# Editing a nanobody against a ParB-like nuclease family protein

The starting design was a 116-residue nanobody (VHH), modelled against a strand, a loop and a helix of a ParB-like nuclease family protein from Bacillaceae. All structures and binding outcomes here came from computation rather than experiment.

Target sequence: MKTLDDIILNRLRQSPPKDCSVVPGSTPVIAFGKFRSAKVATISLNPSYHEFDIVKGERRFHTLESLGITKYEEINETHKNLVLDYCERYFERPGIVYSDWFDRIADFLKKSTGYDYYDGTACHLDLSQWATLDVWGKLSSNQKKALISSSDLELLGEIIKNGQIHTLFLNGKTTSKEIFKYLNIKPQKILLRPTTKAEKTKYKVEGYVAQTDRILEMKIGRTINLIGWNTYLKYAGKDTIEILSQWVGQEIQIFKSQK

Starting design: QVQLVESGGGLVQPGGRLRLSCAASGFTDNDIFSQWYRQSPGTERELVAAIDSDGTDIDYGDSVKGRFTISRDNAKTTVYLEMNSLKPEDTATYYCSAIHKYILYWGRGTQVTVSS

A model of the two together, with the target as the first chain:
Amino acid sequence: MKTLDDIILNRLRQSPPKDCSVVPGSTPVIAFGKFRSAKVATISLNPSYHEFDIVKGERRFHTLESLGITKYEEINETHKNLVLDYCERYFERPGIVYSDWFDRIADFLKKSTGYDYYDGTACHLDLSQWATLDVWGKLSSNQKKALISSSDLELLGEIIKNGQIHTLFLNGKTTSKEIFKYLNIKPQKILLRPTTKAEKTKYKVEGYVAQTDRILEMKIGRTINLIGWNTYLKYAGKDTIEILSQWVGQEIQIFKSQK
Amino acid sequence: QVQLVESGGGLVQPGGRLRLSCAASGFTDNDIFSQWYRQSPGTERELVAAIDSDGTDIDYGDSVKGRFTISRDNAKTTVYLEMNSLKPEDTATYYCSAIHKYILYWGRGTQVTVSS
């Protein structure tokens, strides 16, 4: 009795850690999009609290209130199905999507790889499924440890193990470093543009590459590619986007040719 | 059509010297950002040296500063790595890489072994 759906139900029934700035009454965000069939995923640290805003009279994700309950342990099979419906159909609701964040990354993924959130070939996952009122960078080390629980990492590993995801993308230097640290993975770094290049910016462009057959102690049963970069795409200039998109496309081809 | 071919690797005693070459062919111009990387079994690939197309921006890894020199000859489309005062820790496969018009290219590598 240990299906992915059983694991998700058990995860949903766990209360958030105390004093960690978790959005009150929020449910854990299991995934953004078609996580069962997606070929790739972006991965970040935790969901934005904006994912629990009301947008045009609609919720992006269910809360305890919208489920008609007051305690996480009341979550049953019917509640799980409602939560998953919103998670899986996230990108099927174009007026609801938190497009300020997702559209820039979607454009990049489409350009570099051909994968797309909006056709279900890409999804988004987080190390912690809890959205917080304070942004990740303002949380203490103890709060971050509590938010990235063994249950969060187990669920992440089970989603990947039971799905079709072959590549995880990590957007930005801090996100990449923290995710590699929490997953105990040491990437190879590739210098794509030097610090002193005569352009409008002095910052180097780096790529990060790793492969793993596990998420911590959990064996996935196949090799997973991890590709990250040091530039947060929202702030990247045109030259940086071109360098990164060409490089990401090359890394995908290299990984796929290893069969 | 683009090729990067490394040469000059081999077995050398500690304190010795080697010169690696990376001959490039198939590029349409000389606007090439060139690098040397190295990798030992069980470790991640690390940057050794980098040089821009006109030779004005040069970088070295901390472990090789003062011992290794990168240079280029654009007439021959070749990048060099002069390796002096070699140590057993320098044992690795050395890879040439180049970025041209946003595309990253790799050579196949050449083995350097520093051993008594």

Numbering runs sequentially along each chain and follows no antibody scheme.

In the starting model, the binder's Gln35 (CDR1) and Tyr37 (framework) hydrogen-bonded to the backbone of Leu191 in the target strand. Around them, binder Phe33 lay against target Leu191 and Pro194, binder Ile99 against Leu192, and binder Trp106 against Ile190. Framework residues Glu44 and Arg45 met the target's Gln188, with Glu44 also forming a salt bridge to Lys186.

CDR3 covered the target helix. Its Tyr102 hydrogen-bonded to Asp239 and rested on that residue, Glu242 and Ile243. Binder Ile103 touched target Gln246, and the backbone of binder Leu104 hydrogen-bonded to target Gln250.

A script chose the edits, applying each round's changes to the best design so far.

## Round 1: Q35K and I99V

Introduced together into the starting design, Q35K in CDR1 and I99V in CDR3 were a large setback for predicted binding. The variant could not be placed reliably on the target, so its contacts were unknown.

Lysine replaced the neutral amide that had bonded to the backbone of target Leu191 with a charged group, while valine shortened the side chain against target Leu192. Either could have mattered, and this round did not separate them. The pair was discarded.

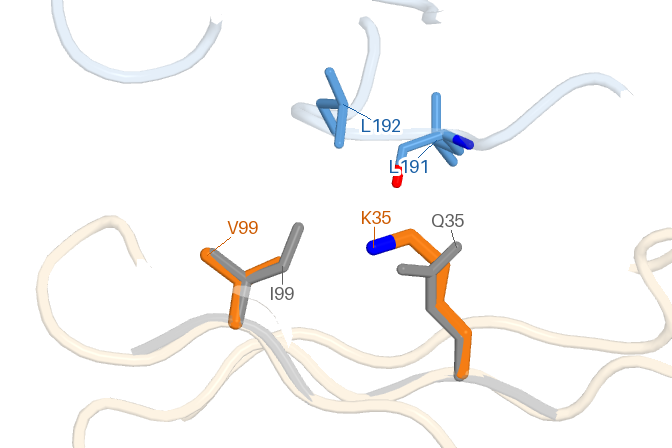
Q35K and I99V laid onto the earlier design's pose near target Leu191 and Leu192, with old side chains gray, new ones orange and target residues blue. The close-ups each come from a single predicted structure, whose polar contacts are dashed; a bond that most other predictions lack is treated as absent in the text.

## Round 2: Q35L

For Q35L, the prediction was strongly unfavorable relative to the starting design, and no dependable pose emerged. Leucine is close to glutamine in size, but its side chain cannot form hydrogen bonds. Losing the bond to the backbone of target Leu191 was therefore a likely cause. The binder kept Gln35.

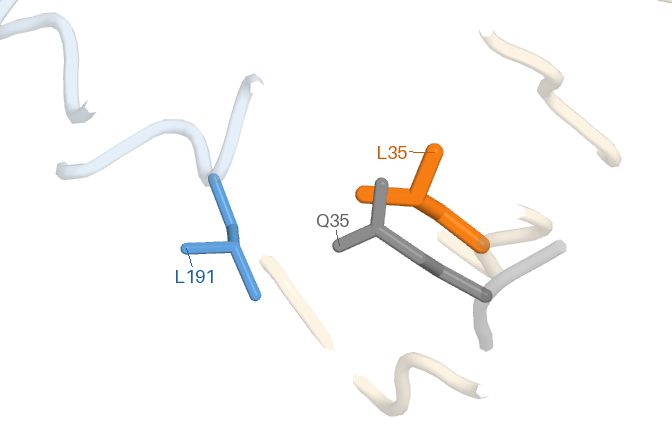
Q35L beside target Leu191.

## Round 3: D57N

All told, the D57N variant was predicted to bind more strongly than the starting design, and it became the best design so far. In CDR2, Asp57 had only grazed Thr196 and Lys197 of the target loop. Asn57 was similarly peripheral, though it also brushed Thr195.

Elsewhere, binder Phe33 gained packing against target Leu192, and binder Gln35 and Leu47 against Leu191. Binder Tyr102 stopped packing against target Asp239 but kept its hydrogen bond. Removing the charge may have let the binder settle closer to the strand, although the light contacts at position 57 did not themselves explain the gain.

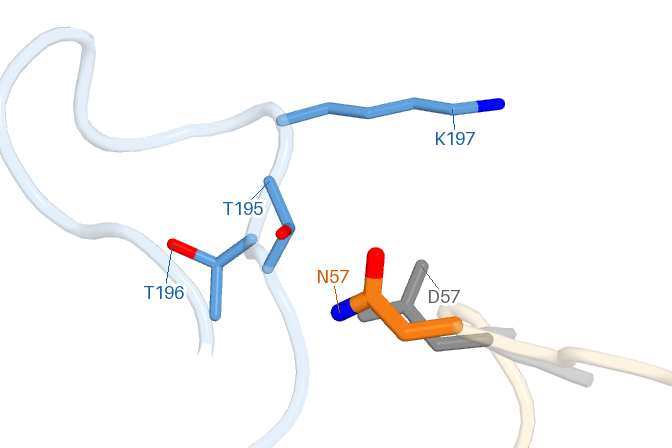
D57N with target Thr195, Thr196 and Lys197.

## Round 4: Y102D

Introduced into the D57N design, Y102D was a setback for computed binding. The CDR3 tyrosine had hydrogen-bonded to target Asp239 and lain across Glu242, Ile243 and Gln246. Aspartate kept only the packing with Ile243 and put a negative charge near Asp239, probably a poor match for this acidic stretch of helix.

The binder also shifted. Its Arg45 left target Gln188 for Ile190 and a salt bridge with Glu251, and its Glu44 reached Val209. The contacts of binder Phe33 with target Leu192 and binder Leu47 with Leu191 disappeared. Tyr102 was retained.

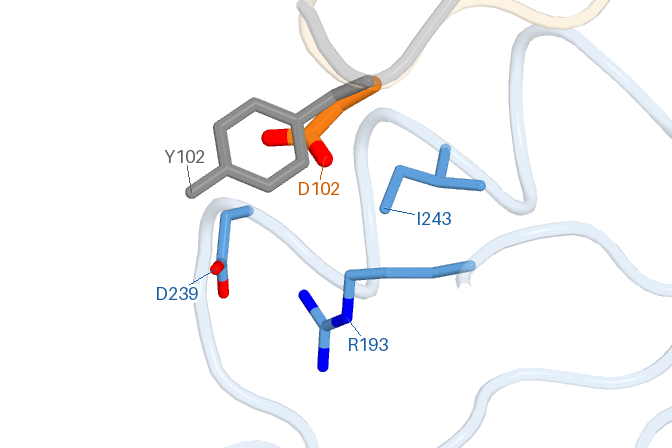
Y102D with target Arg193, Asp239 and Ile243, the old binder laid onto the new pose.

## Round 5: F33Y

Against this target, F33Y was computed to be highly unfavorable compared with the best design so far. Phe33 in CDR1 had covered the target's Leu191, Leu192 and Pro194, whereas the tyrosine variant found no convincing placement. The added hydroxyl may have lacked room or a polar partner on this hydrophobic patch. The edit was dropped.

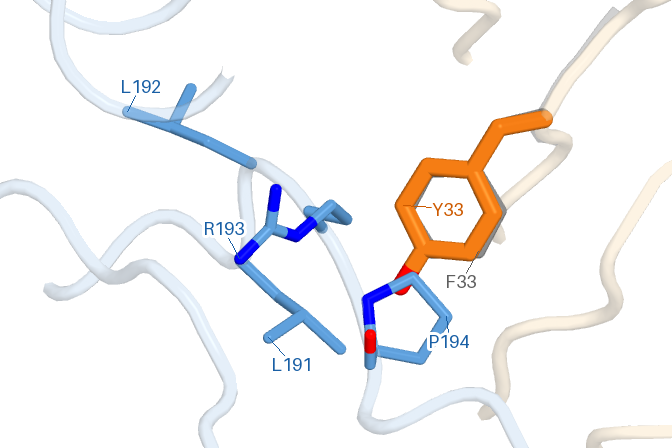
F33Y with target Leu191, Leu192, Arg193 and Pro194.

## Round 6: L104I

Overall, the L104I variant was expected to bind more weakly than the D57N design. This CDR3 position hydrogen-bonded to target Gln250 through its backbone both before and after the edit, so the contacts did not account for the loss. Isoleucine branches closer to the backbone and may have suited the local conformation less well. Leu104 stayed.

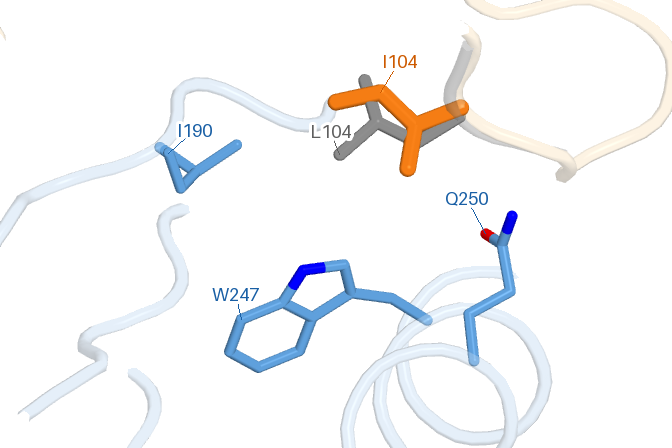
L104I with target Ile190, Trp247 and Gln250.

## Round 7: Y102S and I103H

Made together in CDR3, Y102S and I103H set predicted binding back from the best design so far. Ser102 still touched target Gln246 but lost the tyrosine's hydrogen bond to Asp239 and its packing with Glu242 and Ile243. His103 lay against target Gln250, whereas Ile103 had met Gln246.

Reduced coverage of the helix was a plausible cause, consistent with Y102D, but the histidine could also have contributed. Neither edit was kept.

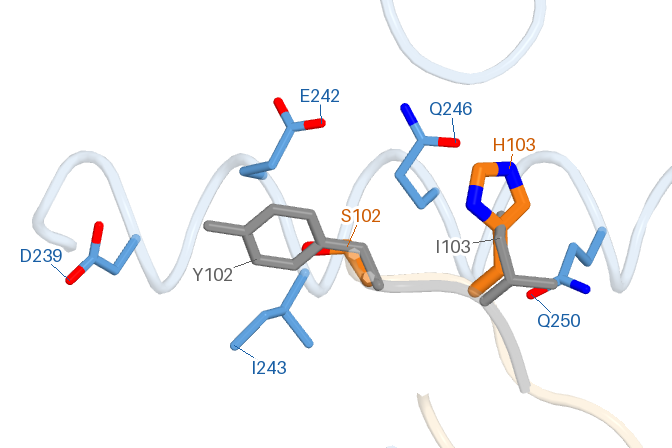
Y102S and I103H with target Asp239, Glu242, Ile243, Gln246 and Gln250.

## Round 8: F33V and Q35Y

For the CDR1 pair F33V and Q35Y, the prediction was far less favorable than for the D57N design. The model gave no trustworthy arrangement of the complex.

Valine removed the ring that had covered target Leu191, Leu192 and Pro194, and tyrosine put a bulky ring where an amide had met the Leu191 backbone. Both positions had already been sensitive to single edits, so neither change could be blamed alone. Both were discarded.

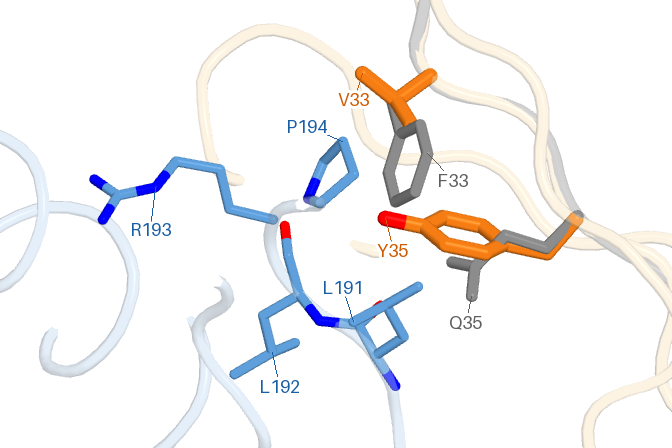
F33V and Q35Y laid onto the earlier design's pose, with target Leu191, Leu192, Arg193 and Pro194.

## Round 9: L104Q

All told, the L104Q variant was predicted to bind much more weakly than the best design so far, and its position on the target was uncertain. Glutamine could in principle make the same backbone hydrogen bond to target Gln250, so that contact offered no explanation. Taken with L104I, the result suggested that leucine's shape and hydrophobicity helped support CDR3. The edit was not kept.

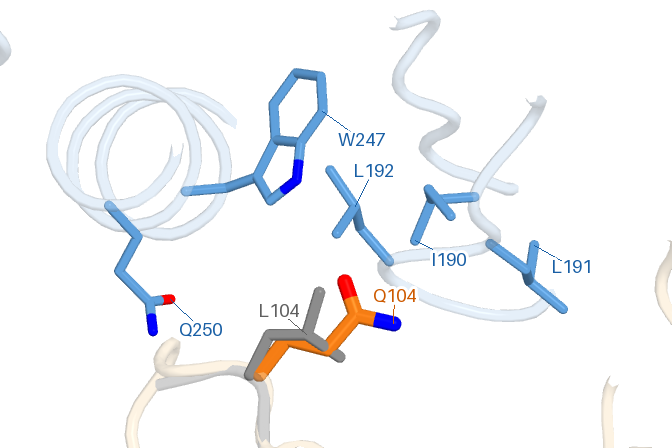
L104Q laid onto the earlier design's pose, with target Ile190, Leu191, Leu192, Trp247 and Gln250.

## Round 10: Q35R

Placed in the D57N design, Q35R was a major setback for modelled binding and left no reliable pose. Gln35 had both touched target Leu191 and bonded to its backbone. Arginine can donate hydrogen bonds, but its length and charge probably kept it from replacing the amide. Gln35 remained.

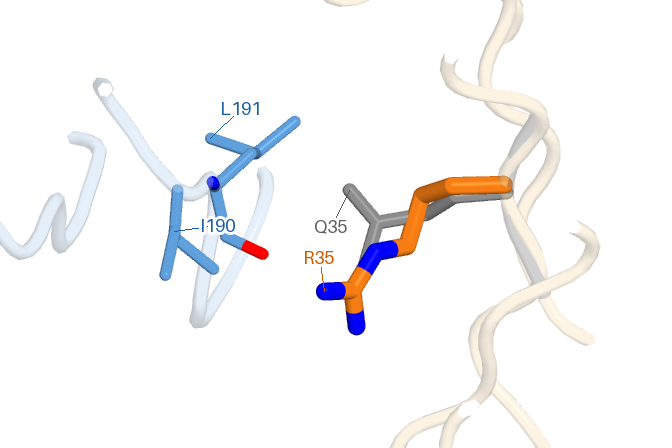
Q35R with target Ile190 and Leu191.

## Round 11: Y102R and L104Q

Y102R with L104Q was computed to be strongly unfavorable relative to the best design so far. Arginine might seem suited to target Asp239 and Glu242, which binder Tyr102 had contacted, but there was no credible pose in which to look for a salt bridge. L104Q alone had already caused a large predicted loss, so the arginine's own effect remained unknown. Neither edit was carried forward.

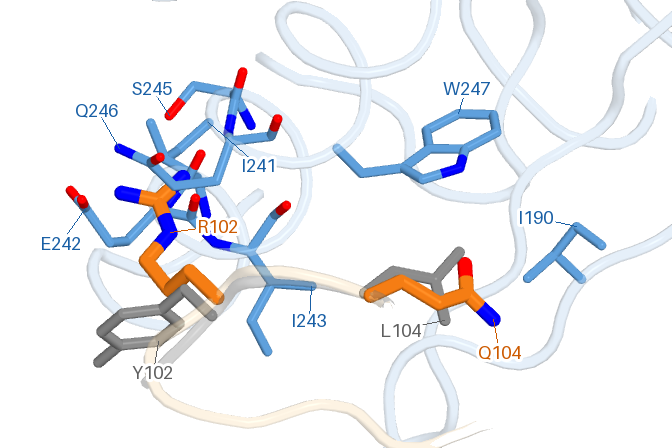
Y102R and L104Q laid onto the earlier design's pose, with target residues including Ile190, Glu242, Ile243, Gln246 and Trp247.

## Round 12: D52V

On balance, the D52V variant was expected to bind more strongly than the D57N design. Asp52 in CDR2 had made no consistent contact with the target, and Val52 only brushed Pro194. However, binder Asn57 gained a hydrogen bond to the backbone of target Thr195.

Replacing a charge with a small hydrophobic group near the proline may have helped CDR2 settle against the target loop. The best design so far now carried D52V and D57N.

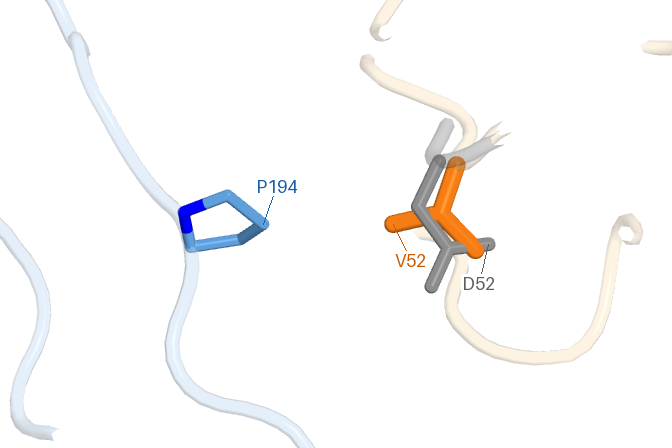
D52V beside target Pro194.

## Round 13: Q35M

Introduced into this updated binder, Q35M was a large setback for predicted binding. Methionine lay against target Leu191 but did not reproduce glutamine's hydrogen bond to its backbone. Together with the leucine and arginine results, this suggested that the site called for a neutral hydrogen-bonding group with glutamine's reach. The edit was dropped.

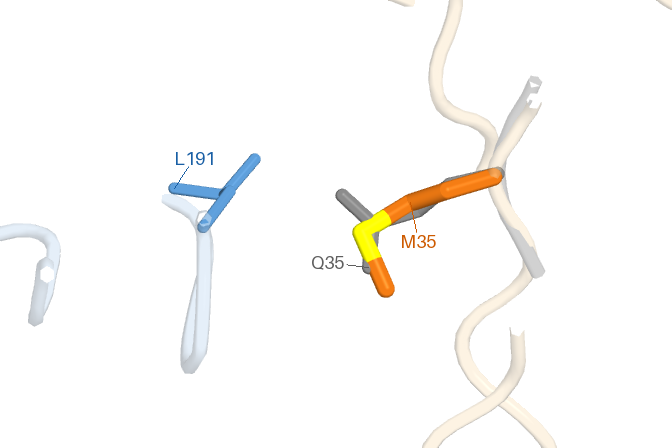
Q35M beside target Leu191.

## Round 14: A50Y and I99V

For A50Y with I99V, the prediction was favorable relative to the best design so far, and both edits were kept. Ala50 in CDR2 had scarcely reached target Leu191, whereas Tyr50 rested against both Leu191 and Pro194. In CDR3, Val99 preserved isoleucine's contact with target Leu192.

Fuller coverage of the hydrophobic patch was a plausible explanation, but neither edit was tested alone, so the gain belonged to the pair. It also suggested that Q35K had been the main problem in round 1.

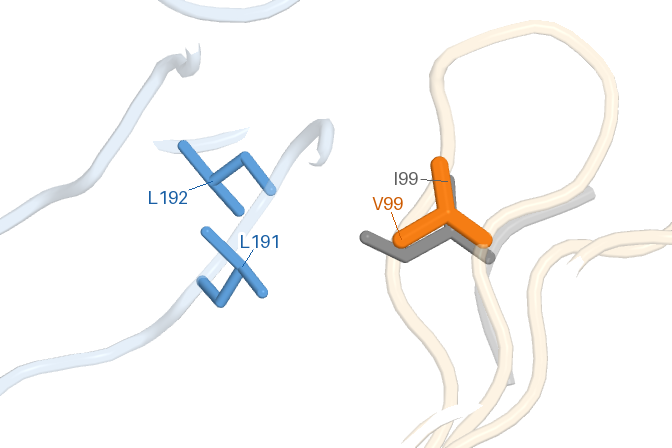
I99V with target Leu191 and Leu192.

## The design with A50Y, D52V, D57N and I99V

The best design overall carried these four edits. Its interface was modelled with confidence, and its predicted binding was far better than that of the starting design.

Final design: QVQLVESGGGLVQPGGRLRLSCAASGFTDNDIFSQWYRQSPGTERELVAYIVSDGTNIDYGDSVKGRFTISRDNAKTTVYLEMNSLKPEDTATYYCSAVHKYILYWGRGTQVTVSS

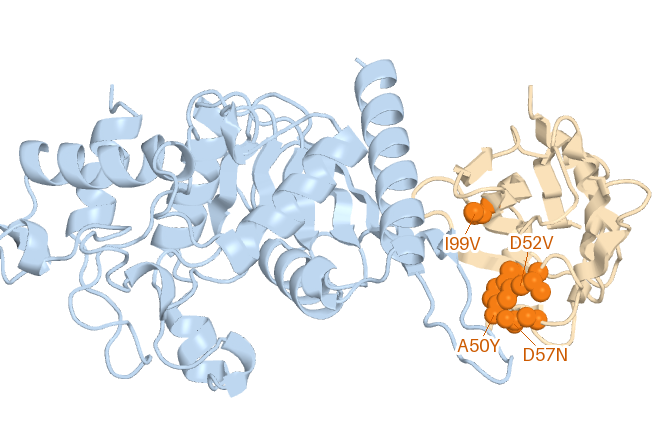
The whole final complex, with the target pale blue, the binder pale orange and the side chains that differ from the start as orange spheres.

## What the predictions favored for this target

Along the target strand, the predictions favored backbone hydrogen bonds surrounded by hydrophobic packing. Binder Gln35 and Tyr37 supplied the bonds to Leu191, while Phe33, Tyr50, Val99 and Trp106 covered the target's Ile190, Leu191, Leu192 and Pro194. Binder Glu44 and Arg45 added contacts around target Lys186 and Gln188, though they, like Tyr37 and Trp106, were never varied.

Against the helix, the favored CDR3 kept an aromatic hydrogen-bond donor in Tyr102, followed by the aliphatic Ile103 and Leu104. Near the target loop, CDR2 did better with a small hydrophobic residue at 52 and a neutral amide at 57 than with aspartates.

The predictions argued against replacing the binder's Gln35, adding a hydroxyl to Phe33, exchanging Leu104 even for isoleucine, or bringing a negative charge close to the target's Asp239.